The target is a RelE/ParE family toxin from a type II toxin-antitoxin system of Pseudomonadota.

Target sequence: MYEVVATPAFKLCLDRLICFLKTKYSPRKAQAIKSKIKKKLATNLPENPHIAPISNRLIELGIKDFRQYPVDKHNMVFYRINEDKKQLVLLAVMDSRQNIQKLLLEVMLLS

Starting nanobody, numbered sequentially along the chain: QVQLQESGGGLVQPGGSLRLSCAASGFTIKDNLMYWVRQAPEKGLEWVSTIGVSPTTTYYKESVKGRFTVSRDNAKNTLYLQMNSLKPEDAAQYYCATLILGPNGGLKYYRGQGTQVTVSS

The two are predicted to dock like this:
């Protein structure tokens, strides 16, 4: 079983996503999606960490070895597998329509 | 070790042009996402431009589109920002930056010391 490690960037991305979902839809919908993300990251993904493909979006930006994992139609998690430490290192979570390169910079500046 | 060194800043009149350079060492810019960011007095750091691995993978802050051009010379391991039609609001310390896989398994942010751009009549 792999240990899940949330980076500071991932935590900020999640907070931003939840705020967006509250505004766009409702607090109830935002909480349901947050719970779904947490459940998949706590159970499904650690049991089969190689299930998600390597992210072509991140490869095009020069960021290698990160996988993109759809939680649902619109929400996506980016992570890397550290085999030496048996860890899933969570990079980001976003609505798939967001610009990943800008999101990463914005959260890294706040870190 | 990763190092970024910006140059090419200076004093220019409104409507003038400057070309900023960012010499990179300790990594290859052709394989990595590169940013330009800036900081004006009384403001936080502000994203300006991004260039990815493909030369056509470029992004700009709306207020600089059509005036600024980001590019790289992979042979010199150097990033550029061509700034045309400069306005007083463009005056800032300009930094180049990157995100590289860190030893903790996440991405690590690196930024240079910056170069000053001043726009005045």
């Amino acid at each position: 079983m792999y240990e899940v490690v949330a980076t500071p960037a991932f935590k900020l991305c999640l907070d931003r996503l939840i705020c967006f979902l509250k505004t766009k839809y409702s607090p109830r919908k935002a909480q349901a999606i947050k719970s779904k993300i947490k459940k998949k990251l706590a159970t499904n993904l650690p049991e089969n960490p190689h299930i998600a493909p390597i992210s072509n979006r991140l490869i095009e930006l020069g960021i290698k070895d990160f996988r993109q994992y759809p939680v649902d139609k619109h929400n996506m998690v980016f992570y890397r597998i550290n085999e030496d430490k048996k860890q899933l290192v969570l990079l980001a979570v976003m609505d798939s329509r967001q610009n990943i390169q800008k999101l990463l910079l914005e959260v890294m500046l706040l870190s | 070790q990763v190092q970024l060194q910006e140059s090419g800043g200076g004093l220019v009149q409104p409507g003038g042009s400057l070309r900023l350079s960012c010499a990179a060492s300790g990594f290859t810019i052709k394989d990595n996402l590169m940013y330009w960011v800036r900081q004006a007095p009384e403001k936080g750091l502000e994203w300006v431009s991004t260039i990815g691995v493909s030369p056509t993978t470029t992004y700009y802050k709306e207020s600089v589109k059509g005036r600024f051009t980001v590019s790289r010379d992979n042979a010199k391991n150097t990033l550029y920002l061509q700034m045309n039609s400069l306005k007083p609001e463009d005056a800032a310390q300009y930094y180049c930056a990157t995100l590289i896989l860190g030893p903790n398994g996440g991405l690590k942010y690196y930024r240079g010391q910056g170069t000053q751009v001043t726009v005045s009549s």

All structures and binding effects here are computed rather than measured, and may be mistaken.

What happens on changing the nanobody's leucine 33 to histidine, in CDR1? Predicted affinity is far lower. Leu33 rests against the target's Leu61 and Gln101, and its backbone hydrogen-bonds to that of Leu61. Histidine yields no reliable pose, perhaps because a polar ring fits poorly there.

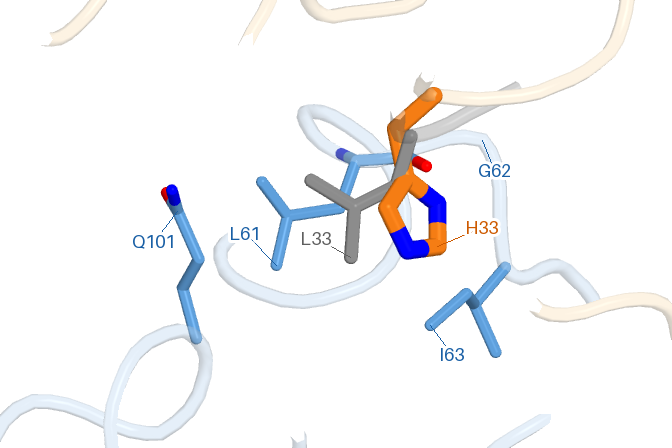
Leucine 33 (gray) to histidine (orange), with target residues Leu61, Gly62, Ile63 and Gln101 in blue. Each close-up shows one of several predicted models, with close polar atoms joined by dashes; the text goes by what most predictions agree on, which may be fewer bonds.

How about leucine 33 to glycine? This comes out ahead in the prediction and becomes the parent. The backbone bond to target Leu61 survives, although the side-chain packing goes, as do some contacts made by the nanobody's Tyr35, Val37 and Trp47. Those losses do not explain the gain, but they suggest the leucine is dispensable.

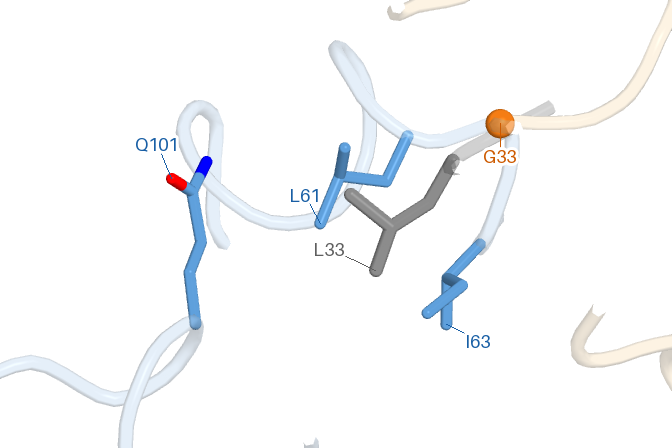
Leucine 33 to glycine, beside target Leu61, Ile63 and Gln101.

What do leucine 101 to phenylalanine and glycine 106 to alanine do together in CDR3? The pair falls far behind in the prediction. In the parent, Leu101 lies against target Phe66 and Arg80, while Gly106 grazes target Thr7 and Val89. The variant cannot be placed with confidence. Both substitutions add bulk, and either could be responsible.

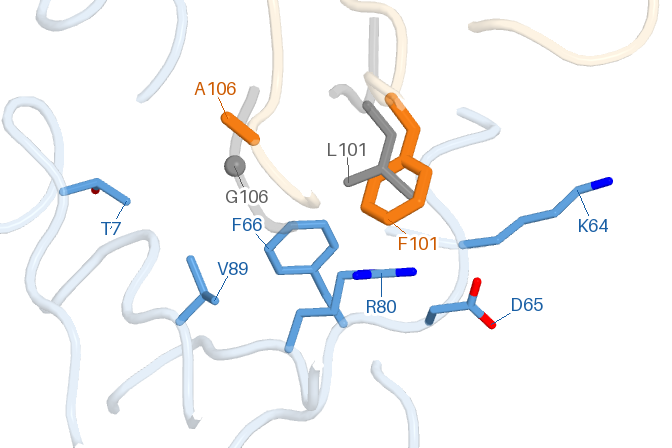
Leucine 101 to phenylalanine and glycine 106 to alanine, with target Thr7, Phe66, Arg80 and Val89.

And asparagine 104 to valine with leucine 107 to methionine, in the same loop? Predicted affinity drops sharply. Position 104 stays at the margin of the interface. Met107 keeps leucine's contacts with target Ile63 and Leu91 but trades Met108 for Phe66. A flexible methionine may fill this hydrophobic patch less well, though its effect cannot be separated from the valine's.

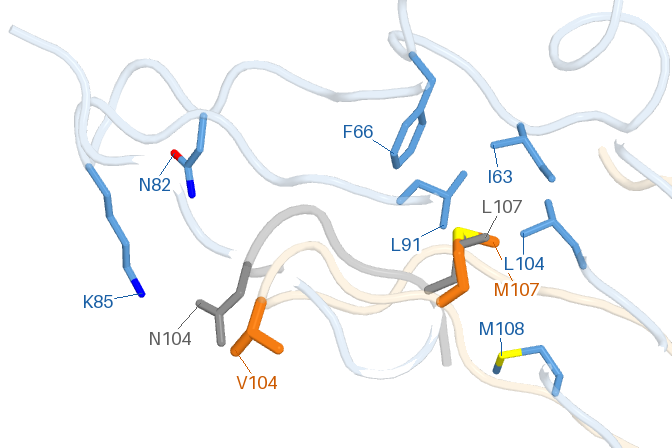
Asparagine 104 to valine and leucine 107 to methionine, with target Ile63, Phe66, Asn82, Leu91 and Met108.

How does glycine 33 to valine fare in CDR1? It lands far behind the parent in the prediction. Where glycine makes its backbone bond to target Leu61, valine gives no dependable pose. Valine branches closer to the backbone than leucine does, which may crowd that bond.

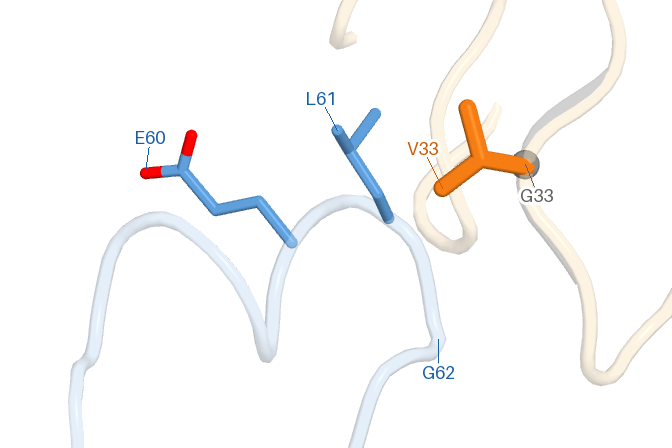
Glycine 33 to valine, laid onto the parent's pose beside target Glu60, Leu61 and Gly62.

What comes of glycine 105 to tyrosine, in CDR3? Predicted affinity is about the same, so the parent stays. Glycine only brushes the target, whereas tyrosine settles against its Arg80, Asn82 and Val89. There seems to be room for a ring, but filling that room brings no clear benefit.

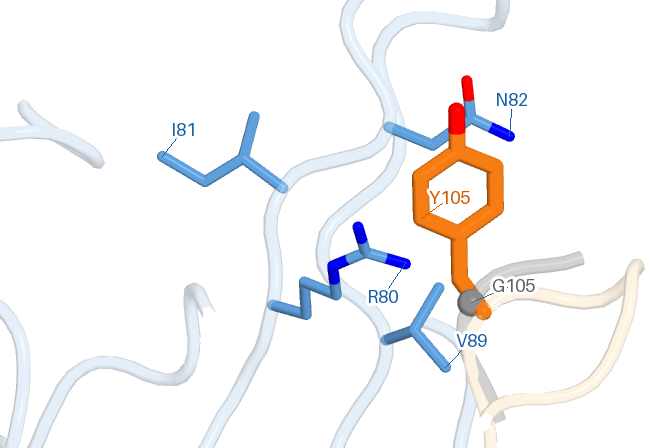
Glycine 105 to tyrosine, with target Arg80, Asn82 and Val89.

What about glycine 33 to lysine? Predicted affinity is much lower. The parent's arrangement, with its backbone bond to target Leu61, gives way to an uncertain pose. A long, charged side chain is probably hard to accommodate so close to that leucine.

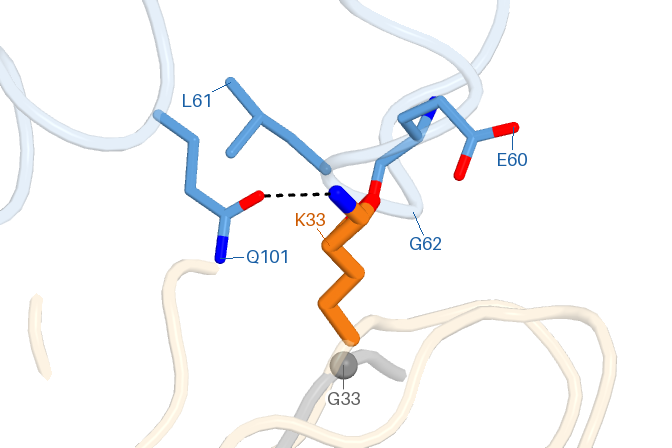
Glycine 33 to lysine, near target Glu60, Leu61 and Gln101.

Does glycine 52 to methionine, in CDR2, change the picture? It comes out level in the prediction and is not kept. Methionine turns a glancing approach to target Glu60 and Leu61 into packing and also reaches Gln101. The nanobody's Tyr35 and Val37 regain contacts, but its Leu101 leaves target Arg80, so gains and losses may cancel.

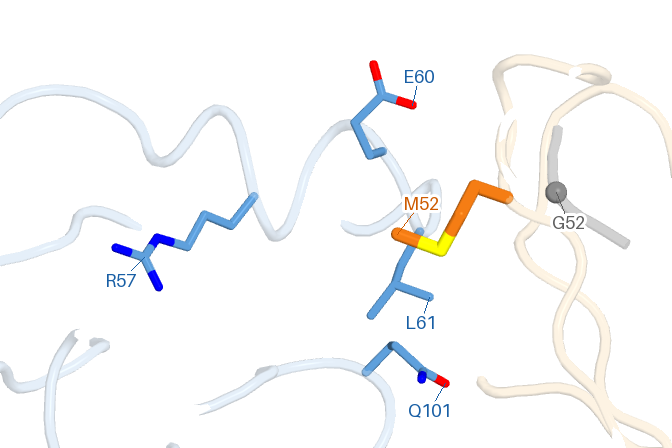
Glycine 52 to methionine, with target Glu60, Leu61 and Gln101.

How does CDR3 take asparagine 104 to methionine plus glycine 106 to proline? Predicted affinity hardly moves, and the parent is retained. Both original residues only skim the target. Met104 now leans on target Lys85, while Pro106 makes no lasting contact. This stretch appears to tolerate some change, even a rigid proline.

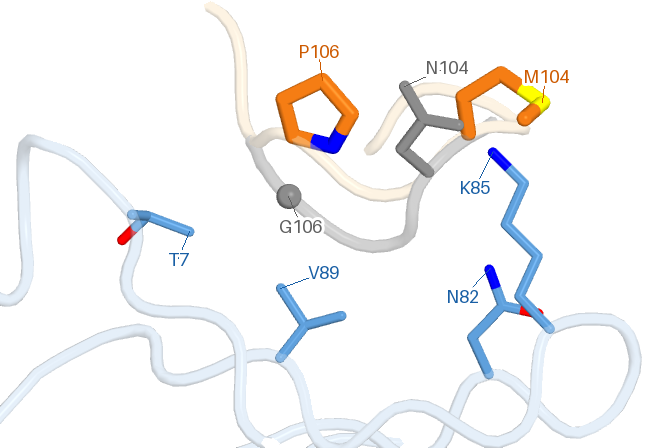
Asparagine 104 to methionine and glycine 106 to proline, near target Thr7, Asn82, Lys85 and Val89.

Where does glycine 33 to asparagine lead? It comes out behind in the prediction. The nanobody adopts a different pose, in which Asn33 touches target Leu12 and hydrogen-bonds to its backbone, replacing the link to Leu61. This suggests that asparagine, too, sits poorly at the original site.

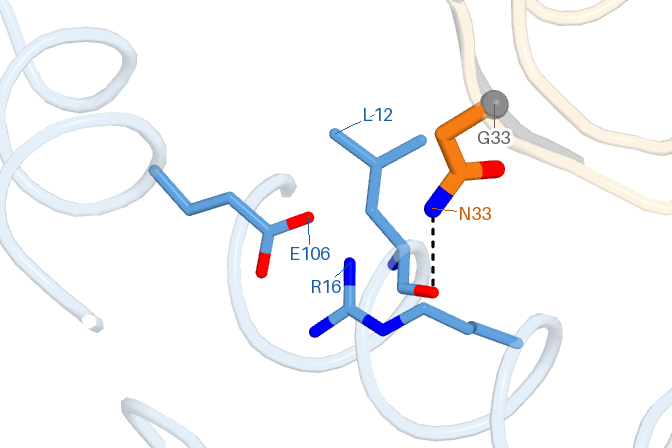
Glycine 33 to asparagine, with the parent laid onto the new pose near target Leu12, Arg16 and Glu106.

What if glycine 52 to histidine in CDR2 accompanies glycine 105 to aspartate in CDR3? Predicted affinity is higher, and both substitutions enter the parent. Where the glycines made only faint contact, His52 packs against target Glu60 and hydrogen-bonds to Gln101. Asp105 forms a salt bridge with target Arg80, hydrogen-bonds to Asn82 and touches Val89. The nanobody's Val53 also gains packing against target Glu60 and Leu61. Since methionine and tyrosine made little difference at these positions, matched polar groups may matter more than bulk, though neither substitution can be credited alone.

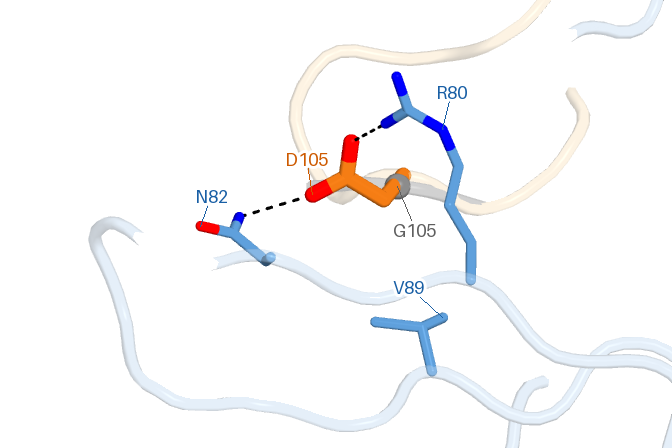
Glycine 105 to aspartate, with target Arg80, Asn82 and Val89.

What is the effect of leucine 99 to isoleucine, in CDR3? Predicted affinity is lower. Ile99 keeps the contact with target Met108 and adds Leu109, while the nanobody's Asp105 loses its packing against target Arg80. The altered branching may shift the loop, but the contacts offer no clear explanation.

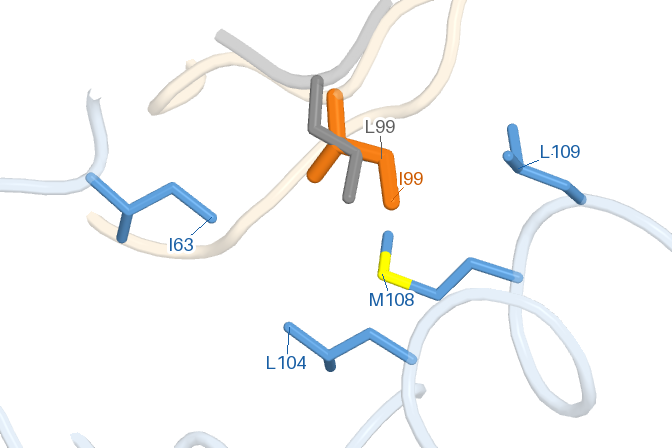
Leucine 99 to isoleucine, among target Ile63, Leu104, Met108 and Leu109.

How does valine 53 to alanine play out in CDR2? The variant trails far behind in the prediction. Val53 nestles against target Glu60 and Leu61 and shares a backbone hydrogen bond with Glu60. Alanine loses that packing and the bond, and neighboring His52 swaps its hydrogen bond to target Gln101 for one to the Glu60 backbone. Valine's side chain probably helps seat the loop.

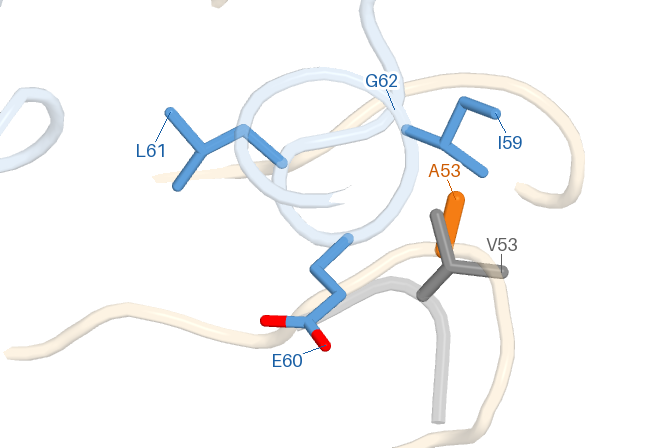
Valine 53 to alanine, beside target Glu60, Leu61 and Gly62.

What follows from aspartate 105 to leucine with tyrosine 109 to isoleucine, both in CDR3? Predicted affinity falls a long way. Leu105 still touches target Arg80 and Asn82 but can form neither the salt bridge nor the hydrogen bond. Ile109 keeps tyrosine's contacts with target Met108 and Leu109. The lost polar interactions are a plausible cause, although the isoleucine may contribute.

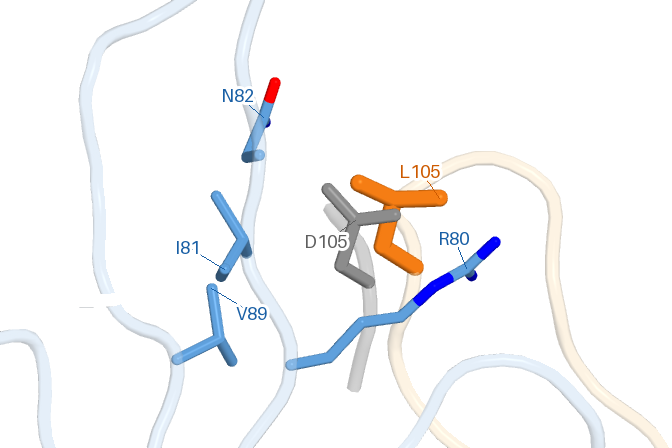
Aspartate 105 to leucine, with target Arg80, Asn82 and Val89.

And tyrosine 109 to alanine on its own? It comes out ahead in the prediction and is carried forward. Ala109 still touches target Met108 but no longer Leu109, and the nanobody's Asp105 loses packing against target Arg80 while keeping the salt bridge. The contacts do not account for the gain, though a small residue may sit more easily against the target's helix.

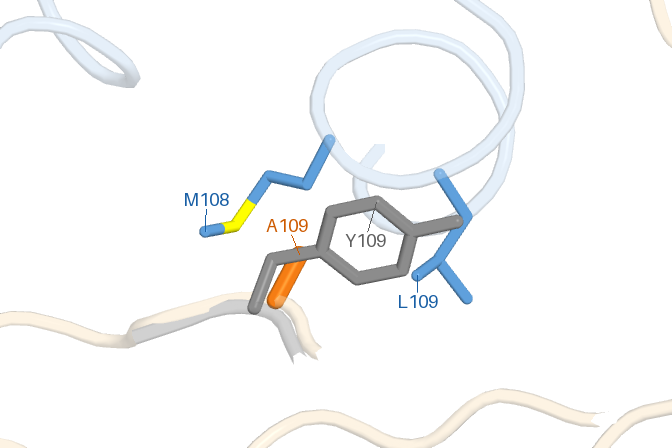
Tyrosine 109 to alanine, beside target Met108 and Leu109.

What does leucine 101 to glutamate do in CDR3? Predicted affinity is far lower than the parent's. The residue leaves target Phe66 and Arg80 for Ile63, Lys64 and Asp65, hydrogen-bonding to the backbone of the latter two. That puts its negative charge near Asp65's, and the nanobody's framework contacts also shift. Repulsion and lost hydrophobic packing likely outweigh the new bonds.

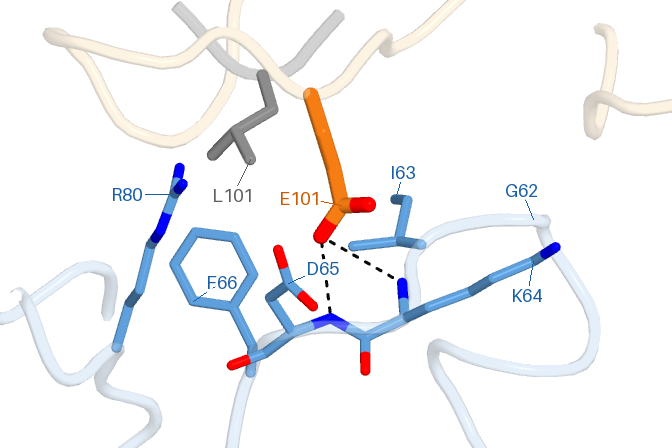
Leucine 101 to glutamate, with target Ile63, Lys64, Asp65, Phe66 and Arg80.

How do threonine 98 to lysine and aspartate 105 to threonine fare together in CDR3? They come out far behind in the prediction. In the parent, Thr98 just grazes target Leu109 and Asp105 pairs with target Arg80, but the variant has no trustworthy pose. A new charge near a hydrophobic helix, the removal of the salt bridge, or both could be responsible.

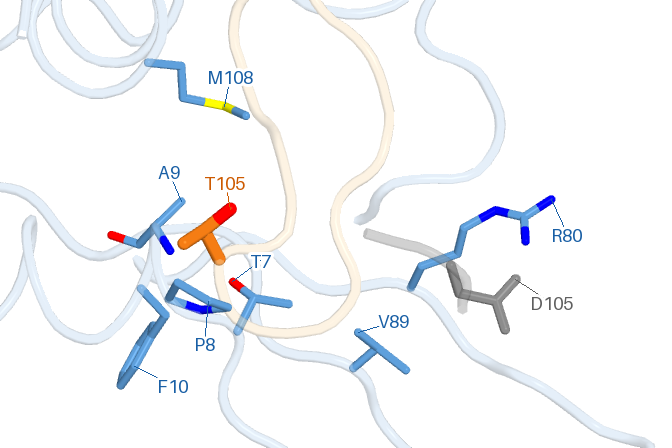
Aspartate 105 to threonine, laid onto the parent's pose with target Thr7, Arg80 and Val89.

The best design of the series combines leucine 33 to glycine, glycine 52 to histidine, glycine 105 to aspartate and tyrosine 109 to alanine. Its predicted affinity is far higher than the starting nanobody's, and its interface is modelled with confidence.

Final sequence: QVQLQESGGGLVQPGGSLRLSCAASGFTIKDNGMYWVRQAPEKGLEWVSTIHVSPTTTYYKESVKGRFTVSRDNAKNTLYLQMNSLKPEDAAQYYCATLILGPNDGLKAYRGQGTQVTVSS

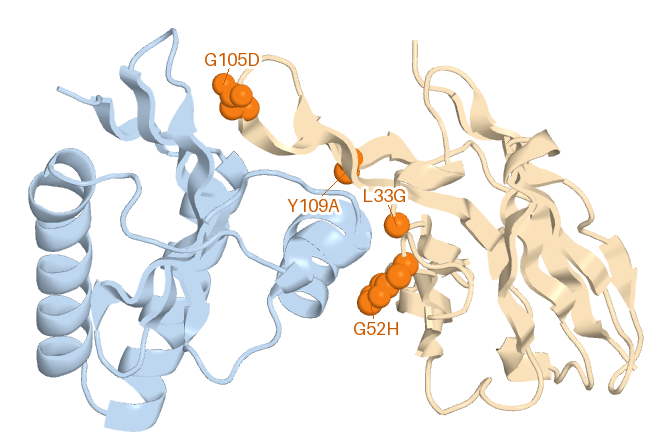
The final complex, with the target in pale blue, the nanobody in pale orange and the side chains that differ from the start as orange spheres.

The predictions favor a binder that makes backbone hydrogen bonds to the target's Glu60 and Leu61. On the nanobody, that means glycine at 33 and valine at 53. They also favor hydrophobic cover for the target's helical Leu105, Met108, Leu109 and Leu110 and for its Ile63, supplied largely by the nanobody's Tyr35, Val37, Leu45, Trp47, Leu99 and Leu107. Nanobody Leu101 covers target Phe66 and Arg80, and at nanobody position 109 a small alanine is preferred to tyrosine. The polar residues His52 and Asp105 are favored as a pair, facing target Gln101 and target Arg80 and Asn82, respectively.

In the nanobody, the predictions argue against histidine, valine, lysine or asparagine at 33, alanine at 53, isoleucine at 99 and glutamate at 101. Both paired substitutions that remove Asp105 also fare badly. Extra contact alone, as with methionine at 52 or tyrosine at 105, is not enough to raise predicted affinity.